The target is the D-isomer specific 2-hydroxyacid dehydrogenase, NAD binding domain protein, from Corynebacterium.

Target sequence: MGGGRKRHTQVAATCPGEAIPPRSQAETTPPDIQTIGIVGVGKLGSALGQVAAAAGFKILATSRPGPMREAIISTVLPTTTVVDYEELASLADVVIFAVPNTEVANFDLSKVRGTIIDATNPWEATGTNSAESVTTADLAKRSPGAHIAKTLNHVSYEELISDYRTPEEIAEGAPRRAIAVMSTDPAALEAARATVEAFGFEPVPVDVSVGKRFRPDGDLFGACLSADQMRQAVEE

Starting nanobody, numbered sequentially: QVQLQESGGGLVQAGGSLRLSCAASGNIFWIRTMGWYRQAPGKEREFVAGINILKIRYADSVKGRFTISRDNAKNTVYLQMNSLKPEDTAVYYCAAVLGYSSLWYWGQGTQVTVSS

Predicted structure:
């Protein structure tokens, strides 16, 4: 219900957005993020893994153990290494949780060396009593010292594939869809911003206080906005 | 740092073919996209072709005539240019974009000249 005020101009296949000026060429140090771990290889996890592979990251993935686990992951993410959670958590620079929200508590977040991205949604608790019980704040309390950000939860797995933009598209002025990034931890915020940008979207840091607006019952959930539209929307 | 080395340019008659190569070296393990741009005298650098694991893209002016491919083991991208026209005359630049930083690296360029 409700979203941005641009729905009369929006087409079904892509989000309208502002043209991005040509980027400058730079010679810099290597990026800090090289390996992304995906916990949960359902539809969202698979889409995130595909976009991450296209962004040039080394991908580690894990899911429930089983005799077909490696074969299934290899079919949907052929450039990905399948490992157990503890190995993934120790090796990855960014760990994206794409499991059902109620399952995140089953993972020991203290094992994660790098930044945690919470991409989960509390679908079962929407509009009743448990929507807040597994928030980013709840996860941070459970694992003091963990670097946690909330992002990538408010765009469907189909739209992650259809709406990402390649570097050449961006250089030619193609608009990028905005994705909100939330964290009270500056290091986690920067890692999440960099990840979203590498995925071909425009990261928009927003205050954690507006997080409910980007959950399934929120007015910005699934909204297809430019970065300027998103910044304006969160202030309203 | 990433270094890009182009090769395969030269002089060719209209209707002919050339194959450009671009090898990446240095700190290369997070190259997300490689591609080709070109710049004719007096014109701005324009996109020709780009490749990553999910997409291959071509400029409209080269579709059907040019084919981009990548050898990930060698971190090398190729541009097969067929049915060349005088309008394809330009300096061809290899480009690579590193992971999350959106940093662009460029080669030195290789001249392609198509005579009529």
């Amino acid at each position: 219900m409700g979203g941005g005020r641009k729905r009369h101009t929006q087409v079904a296949a892509t989000c309208p957005g502002e043209a991005i000026p040509p980027r400058s060429q730079a010679e810099t140090t290597p990026p800090d993020i090289q390996t992304i771990g995906i916990v949960g290889v359902g539809k969202l996890g698979s889409a995130l893994g595909q976009v991450a592979a296209a962004a040039g990251f080394k991908i580690l993935a894990t899911s429930r153990p089983g005799p077909m686990r490696e074969a299934i992951i290899s079919t949907v993410l052929p450039t990905t290494t399948v490992v157990d959670y503890e190995e993934l958590a120790s090796l990855a620079d960014v760990v994206i949780f794409a499991v059902p929200n109620t399952e995140v508590a089953n993972f020991d977040l203290s094992k994660v060396r790098g930044t945690i991205i919470d991409a989960t949604n509390p679908w079962e608790a929407t509009g009743t009593n448990s929507a807040e019980s597994v928030t980013t704040a709840d996860l941070a309390k459970r694992s003091p010292g963990a670097h946690i950000a909330k992002t990538l939860n408010h765009v469907s797995y189909e739209e992650l594939i259809s709406d990402y933009r390649t570097p050449e598209e961006i250089a030619e002025g193609a608009p990028r869809r905005a994705i909100a990034v939330m964290s009270t931890d500056p290091a986690a915020l920067e890692a999440a911003r960099a990840t979203v940008e590498a995925f071909g979207f425009e990261p928009v840091p927003v205050d954690v206080s507006v997080g409910k607006r980007f959950r399934p019952d929120g007015d910005l959930f699934g909204a297809c906005l430019s970065a300027d539209q998103m910044r304006q929307a969160v202030e309203e | 740092q990433v270094q890009l080395q182009e090769s395969g340019g030269g002089l060719v008659q209209a209707g002919g073919s050339l194959r450009l190569s671009c090898a990446a070296s240095g700190n290369i393990f997070w190259i997300r996209t490689m591609g080709w741009y070109r710049q004719a005298p007096g014109k701005e650098r324009e996109f020709v072709a780009g490749i990553n694991i999910l997409k291959i893209r071509y400029a409209d002016s080269v579709k059907g005539r040019f084919t981009i491919s990548r050898d990930n083991a060698k971190n090398t991208v190729y541009l097969q240019m067929n049915s060349l026209k005088p309008e394809d005359t330009a300096v061809y630049y290899c480009a690579a974009v590193l992971g999350y930083s959106s940093l662009w690296y460029w080669g030195q360029g290789t001249q392609v000249t198509v005579s009529s």

All structures and binding outcomes here are computed predictions, not measurements.

## Candidate 1

Problem: What happens when the binder's CDR1 takes Phe29 to Asn, Arg32 to Val and Thr33 to Ser?

Solution: Predicted affinity rises, making this the running best. The starting design had no reliable placement; now Val32 rests against target Ala54 and Ala55, and Ser33 hydrogen-bonds to target Glu168. Asn29 has no consistent partner. No single edit can take the credit.

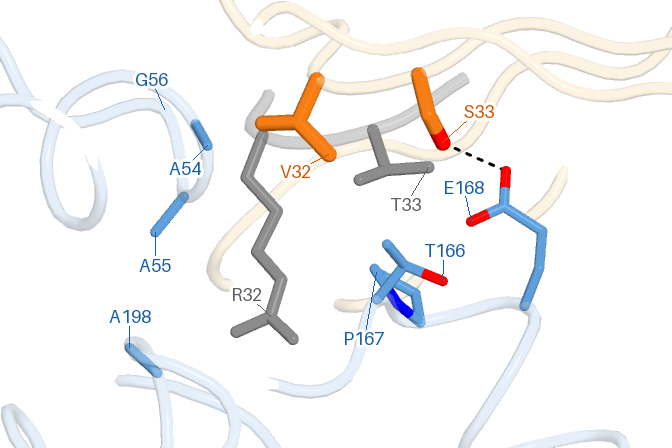
Arg32 to Val and Thr33 to Ser near target Ala54, Ala55 and Glu168, with old side chains gray, new ones orange and target residues blue. Throughout, dashed lines are the polar contacts of just the one model drawn; the text goes by what most predictions agree on, which may be fewer bonds.

## Candidate 2

Problem: How do Lys55 to Tyr in CDR2 and Tyr100 to Leu in CDR3 fare?

Solution: Predicted affinity falls sharply, and placement becomes uncertain. Lys55 had a salt bridge to target Glu169 and a hydrogen bond to the target's Tyr164 backbone, while Tyr100 met target Thr28 and Pro31. Losing lysine's charge may contribute.

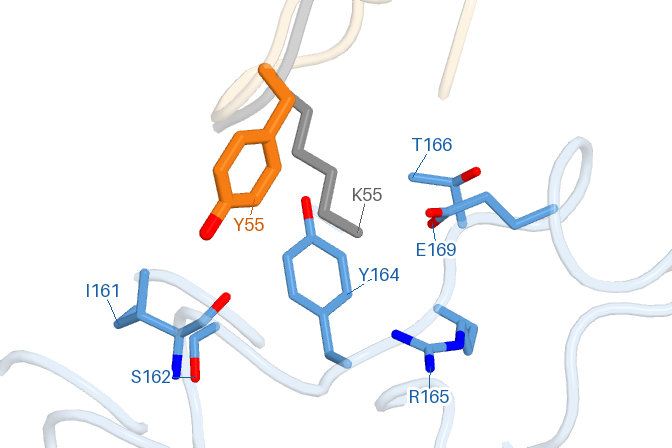
Lys55 to Tyr, overlaid on the earlier pose, near target Tyr164 and Glu169.

## Candidate 3

Problem: What about Ser33 to Leu with Trp104 to Phe in CDR3?

Solution: Predicted binding is much weaker, with no dependable docking. Leucine cannot supply serine's hydrogen bond to target Glu168, and phenylalanine is smaller than the tryptophan that lay against target Gln25 and Glu168. Either could matter.

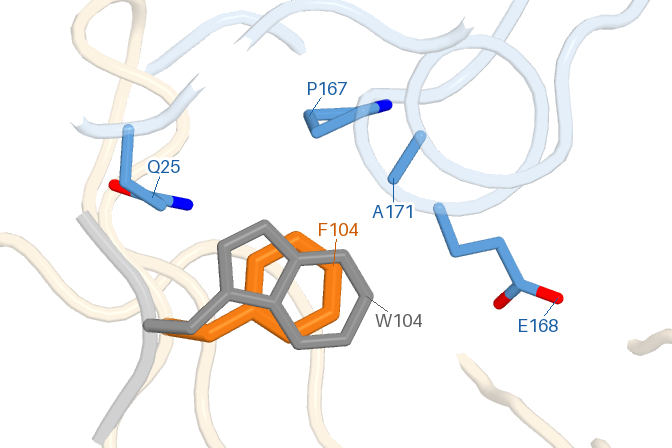
Trp104 to Phe near target Gln25, Pro167 and Glu168.

## Candidate 4

Problem: What follows from Ile53 to Leu in CDR2 and Gly99 to Ser in CDR3?

Solution: Predicted affinity decreases. Leu53 keeps target Ala53 and Ala54 as neighbours, while position 99 trades a glancing contact with target Ala55 for packing against Gly56. The binder shifts, bringing Trp104 onto target Pro167. These contacts do not explain the loss.

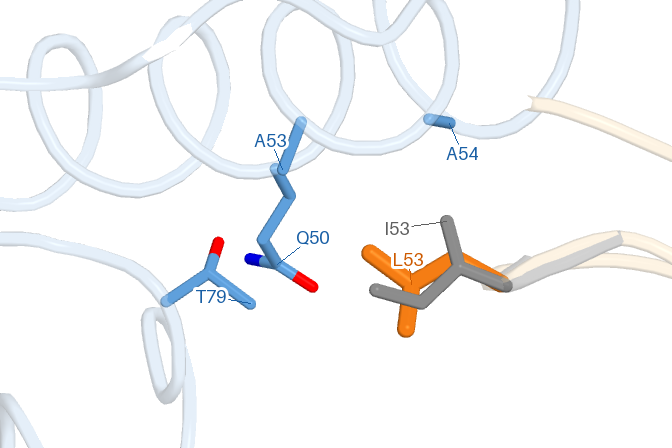
Ile53 to Leu near target Ala53 and Ala54.

## Candidate 5

Problem: How does the binder respond to Arg57 to Ile in CDR2, plus Leu103 to Arg and Trp104 to Thr in CDR3?

Solution: The predicted loss is large, and no clear binding mode remains. Arg57 had a salt bridge to target Glu172, whereas Leu103 only grazed target Gln25. Removing that bridge or tryptophan's broad ring could be responsible.

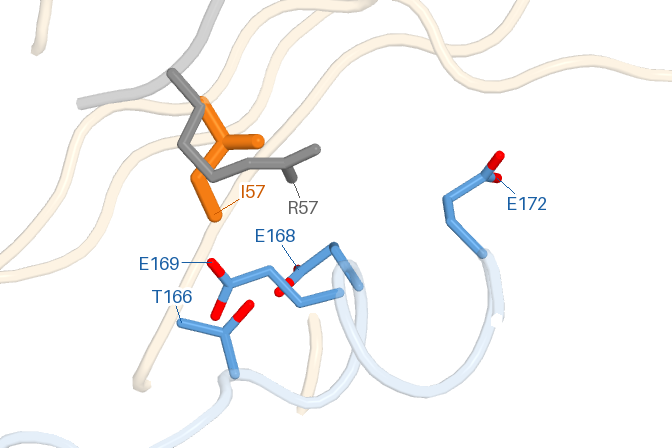
Arg57 to Ile near target Glu168, Glu169 and Glu172.

## Candidate 6

Problem: What does Arg57 to Asp do alone?

Solution: It is predicted to weaken binding greatly, leaving the placement unresolved. Arginine lay against target Glu169 and paired with Glu172. Aspartate is shorter and negative, so it probably replaces attraction to this acidic helix with repulsion.

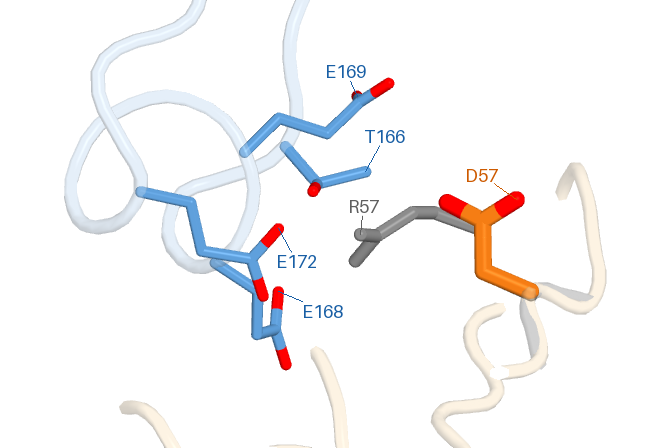
Arg57 to Asp, overlaid on the earlier pose, near target Glu169 and Glu172.

## Candidate 7

Problem: What comes of Ser33 to Trp with the CDR2 edits Leu54 to Gln and Lys55 to Val?

Solution: Predicted affinity falls steeply, without a reliable pose. Leu54 had nestled among target Gln50, Val51, Ala54 and Tyr164. Polarity in that largely hydrophobic patch, the missing Lys55 charge and bulk at binder position 33 are all suspects.

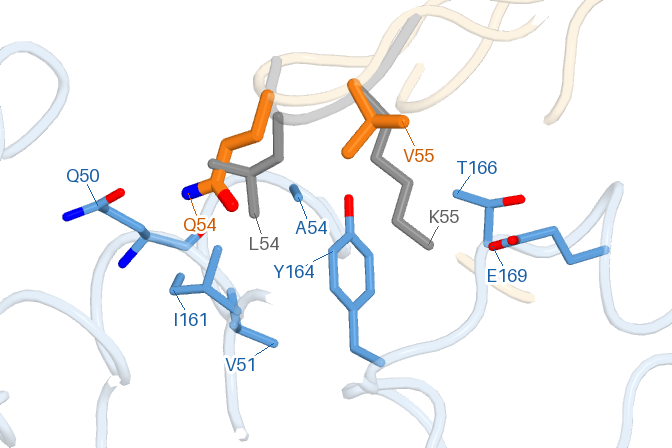
Leu54 to Gln and Lys55 to Val, overlaid on the earlier pose, near target Val51, Tyr164 and Glu169.

## Candidate 8

Problem: Where do Arg57 to Val and, in CDR3, Ser102 to Asp lead?

Solution: They bring a large predicted loss and uncertain docking. Ser102 only brushed target Gln25, so the missing Arg57 salt bridge is the likelier cause, though the added negative charge may also count.

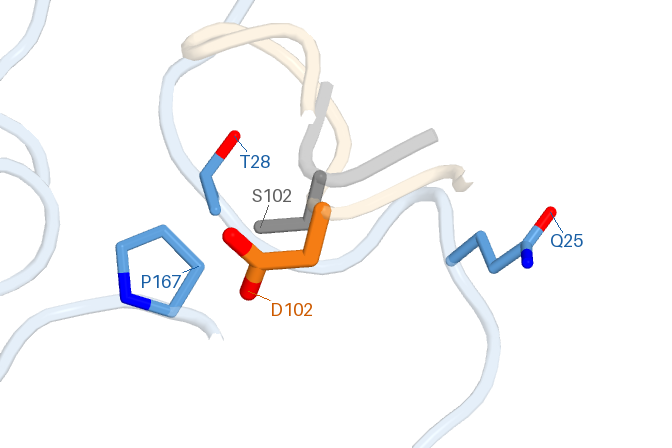
Ser102 to Asp, overlaid on the earlier pose, near target Gln25 and Thr28.

## Candidate 9

Problem: What about Ile31 to Gly in CDR1 with Leu54 to Ile?

Solution: Predicted affinity rises sharply, and this becomes the running best. Ile54 keeps leucine's partners and adds target Ile161. Ile31 had no stable contact, while Gly31 skims target Ala53, Ala54 and Thr79.

The binder shifts: Asn29 hydrogen-bonds to the target's Phe57 backbone, Trp30 meets target Pro78 and Thr79, and Ser33 loses its bond to target Glu168. Glycine's flexibility may let CDR1 settle, but neither edit is tested alone.

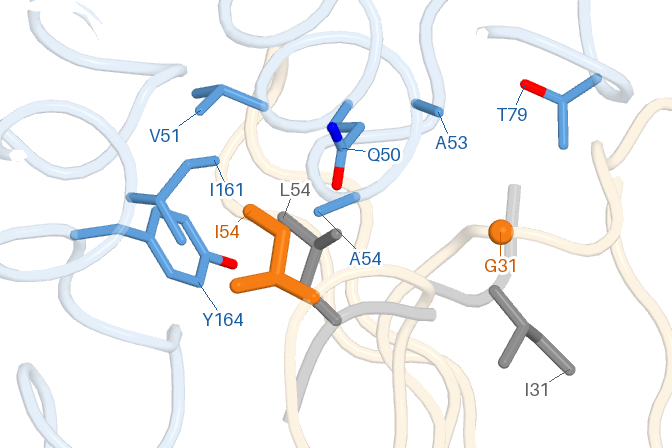
Leu54 to Ile and Ile31 to Gly near target Ala54, Thr79 and Ile161.

## Candidate 10

Problem: How do Asn29 to Leu and Ile54 to Leu compare with the running best?

Solution: Predicted binding is weaker. Leu54 touches the same residues as isoleucine, while Leu29 exchanges the hydrogen bond to target Phe57 for packing against target Lys58. That lost bond is a plausible cause, although shape at binder position 54 may matter too.

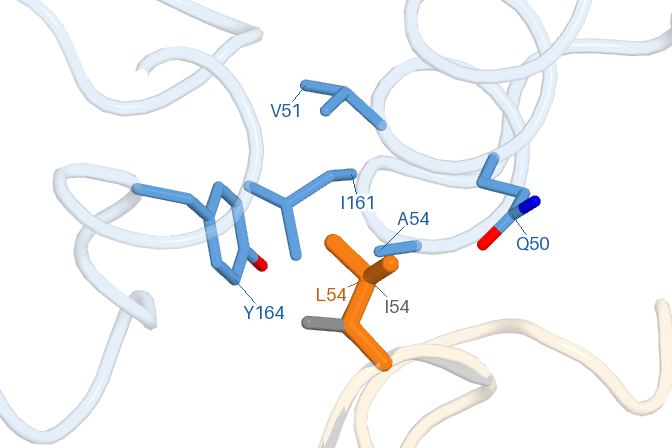
Ile54 to Leu near target Val51, Ile161 and Tyr164.

## Candidate 11

Problem: What is the effect of Asn52 to Ile in CDR2 with Tyr100 to Ile?

Solution: Predicted affinity decreases greatly, and the binder cannot be placed with confidence. Asn52 had hydrogen-bonded to target Tyr164, and Tyr100 lay across target Gln34, Gly56 and Phe57. Isoleucine offers neither a polar group nor a flat ring, so both sites may suffer.

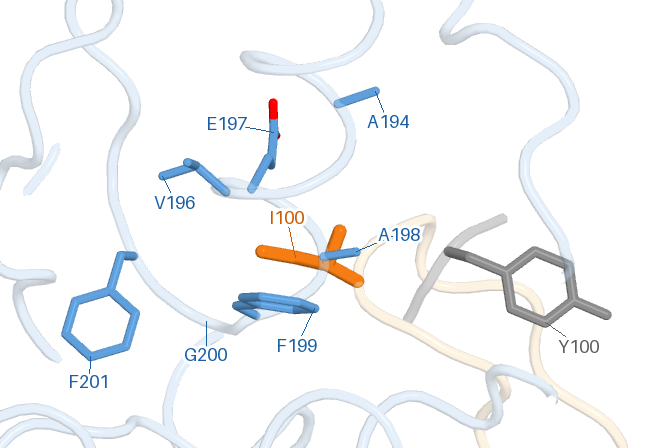
Tyr100 to Ile, overlaid on the earlier pose, with target Glu197, Ala198 and Phe199.

## Candidate 12

Problem: What happens with Ile54 to Leu, Ser102 to Gly and Trp104 to Tyr?

Solution: Together they are predicted to weaken binding. Binder position 54 keeps its partners and 102 still has none. Tyr104 loses tryptophan's contacts with target Pro167 and Glu168, a possible cause. Elsewhere, Tyr100 leaves target Gln34 and Asn29 reaches target Ala53.

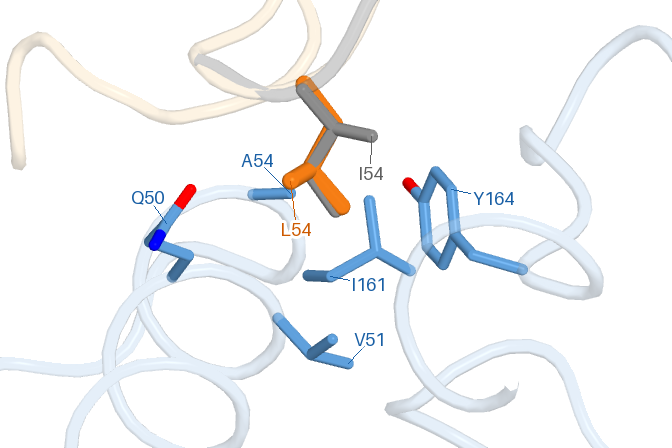
Ile54 to Leu among target Gln50, Ile161 and Tyr164.

## Candidate 13

Problem: How do Asn52 to Glu and, in CDR3, Val97 to Pro fare?

Solution: Predicted binding is far weaker. Glu52 retains asparagine's contacts and adds target Thr166; Pro97, like valine, meets target Pro167. The cost may be indirect: Ser33 swaps a hydrogen bond to the target's Ala54 backbone for one to Glu168, while Ile53 and Ile54 lose target Ala53 and Ala54, respectively.

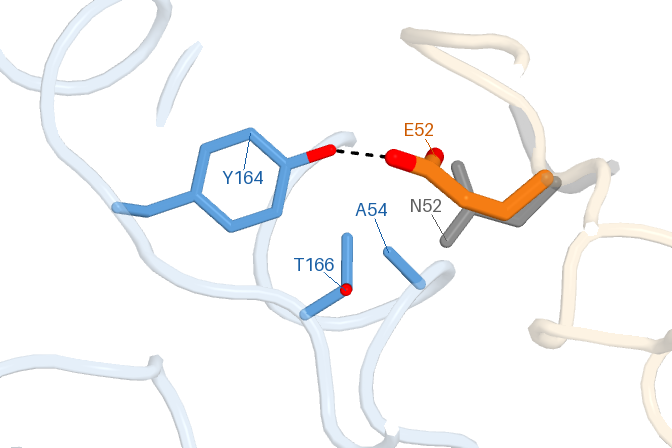
Asn52 to Glu near target Ala54, Tyr164 and Thr166.

## Candidate 14

Problem: What do Ile54 to Asp and Tyr100 to Leu bring?

Solution: A large predicted loss follows, with no trustworthy pose. Burying aspartate's charge beside target Val51 and Ile161 would probably be costly, and leucine may poorly replace the ring against target Gly56 and Phe57.

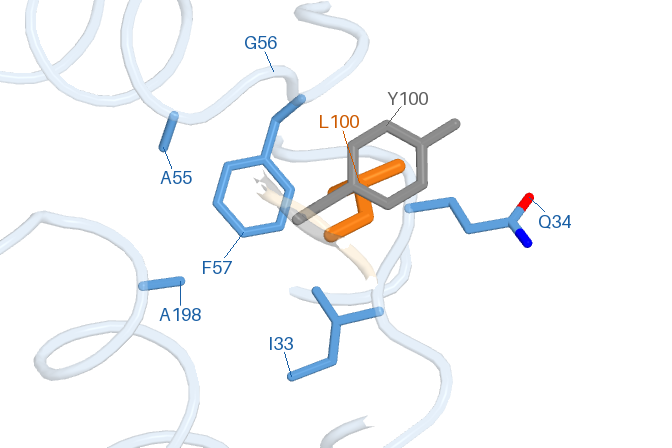
Tyr100 to Leu near target Gln34, Gly56 and Phe57.

## Candidate 15

Problem: What does Ile54 to Thr do alone?

Solution: Predicted affinity falls. Threonine hydrogen-bonds to target Tyr164 but gives up packing against target Val51, Ala54 and Tyr164. Tyr100 gains a backbone bond to target Ala55, and Trp104 leaves target Pro167. The new bonds apparently cannot repay the lost hydrophobic contact.

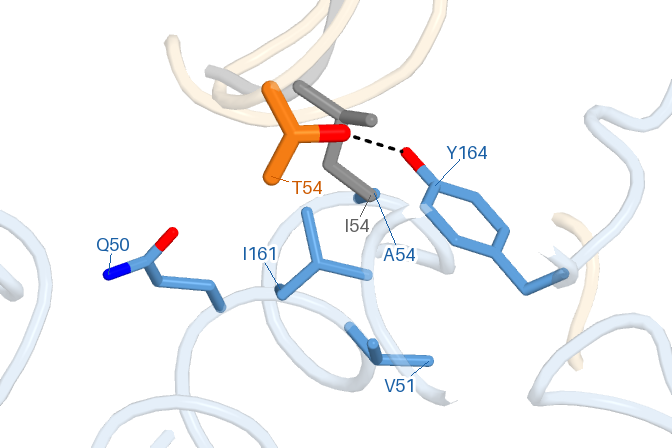
Ile54 to Thr near target Val51, Ala54 and Tyr164.

## Candidate 16

Problem: How does Ser33 to Thr compare?

Solution: Predicted affinity is essentially unchanged, so serine stays. Despite a shift in pose, threonine keeps the hydrogen bonds to the target's Ala54 backbone and the contact with target Pro167. Its extra methyl seems merely tolerated.

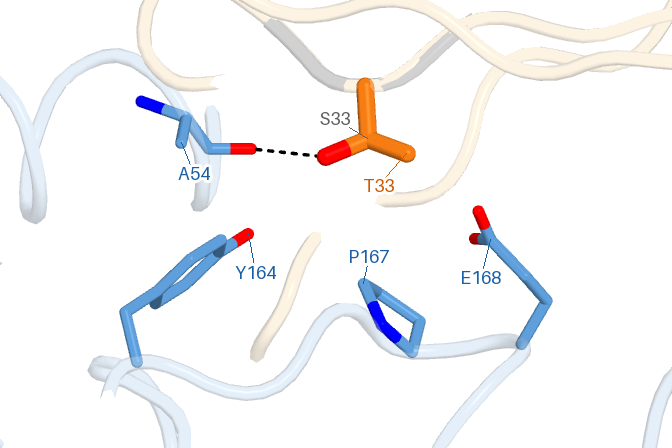
Ser33 to Thr, with the old binder overlaid on the new pose, near target Ala54 and Pro167.

## Candidate 17

Problem: What about Gly99 to Ala?

Solution: Predicted affinity increases, and the edit is kept. Alanine preserves glycine's backbone hydrogen bond with target Ala55 and adds packing against that residue, suggesting that its methyl fills a small gap.

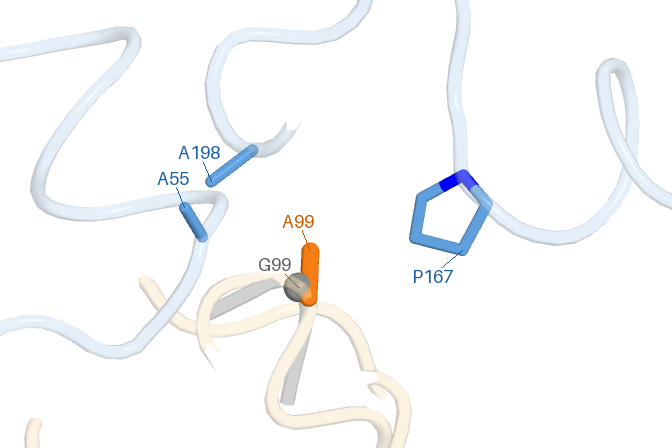
Gly99 to Ala near target Ala55, Pro167 and Ala198.

## What the predictions favor

The overall best is candidate 17, carrying Phe29 to Asn, Ile31 to Gly, Arg32 to Val, Thr33 to Ser, Leu54 to Ile and Gly99 to Ala.

Final sequence: QVQLQESGGGLVQAGGSLRLSCAASGNINWGVSMGWYRQAPGKEREFVAGINIIKIRYADSVKGRFTISRDNAKNTVYLQMNSLKPEDTAVYYCAAVLAYSSLWYWGQGTQVTVSS

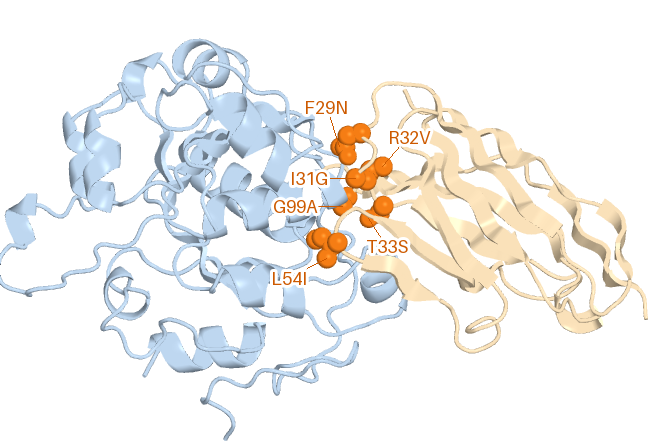
The final complex, with the target pale blue, the binder pale orange and side chains that differ from the start as orange spheres.

The predictions favor a hydrophobic CDR2 tip beside positive charges. Binder Ile53 and Ile54 cover the target helix around Ala54, with Ile54 also reaching target Ile161 and Tyr164, while Asn52 hydrogen-bonds to that tyrosine. Binder Lys55 pairs with target Glu169, and Arg57 with target Glu168, Glu169 and Glu172.

Small binder residues suit the close approach to target Ala54 and Ala55: serine or threonine at 33, alanine at 99. Around them, Asn29 bonds to the target's Phe57 backbone, and aromatic rings supply broad contact: Trp30 on target Pro78, Tyr100 on target Gly56 and Phe57, and Trp104 on target Pro167.

The clearest things to avoid are an acid at binder position 57 and a polar residue at 54. Combined edits also argue, less directly, against bulk at 33 and against replacing Asn52, Lys55, Tyr100 or Trp104.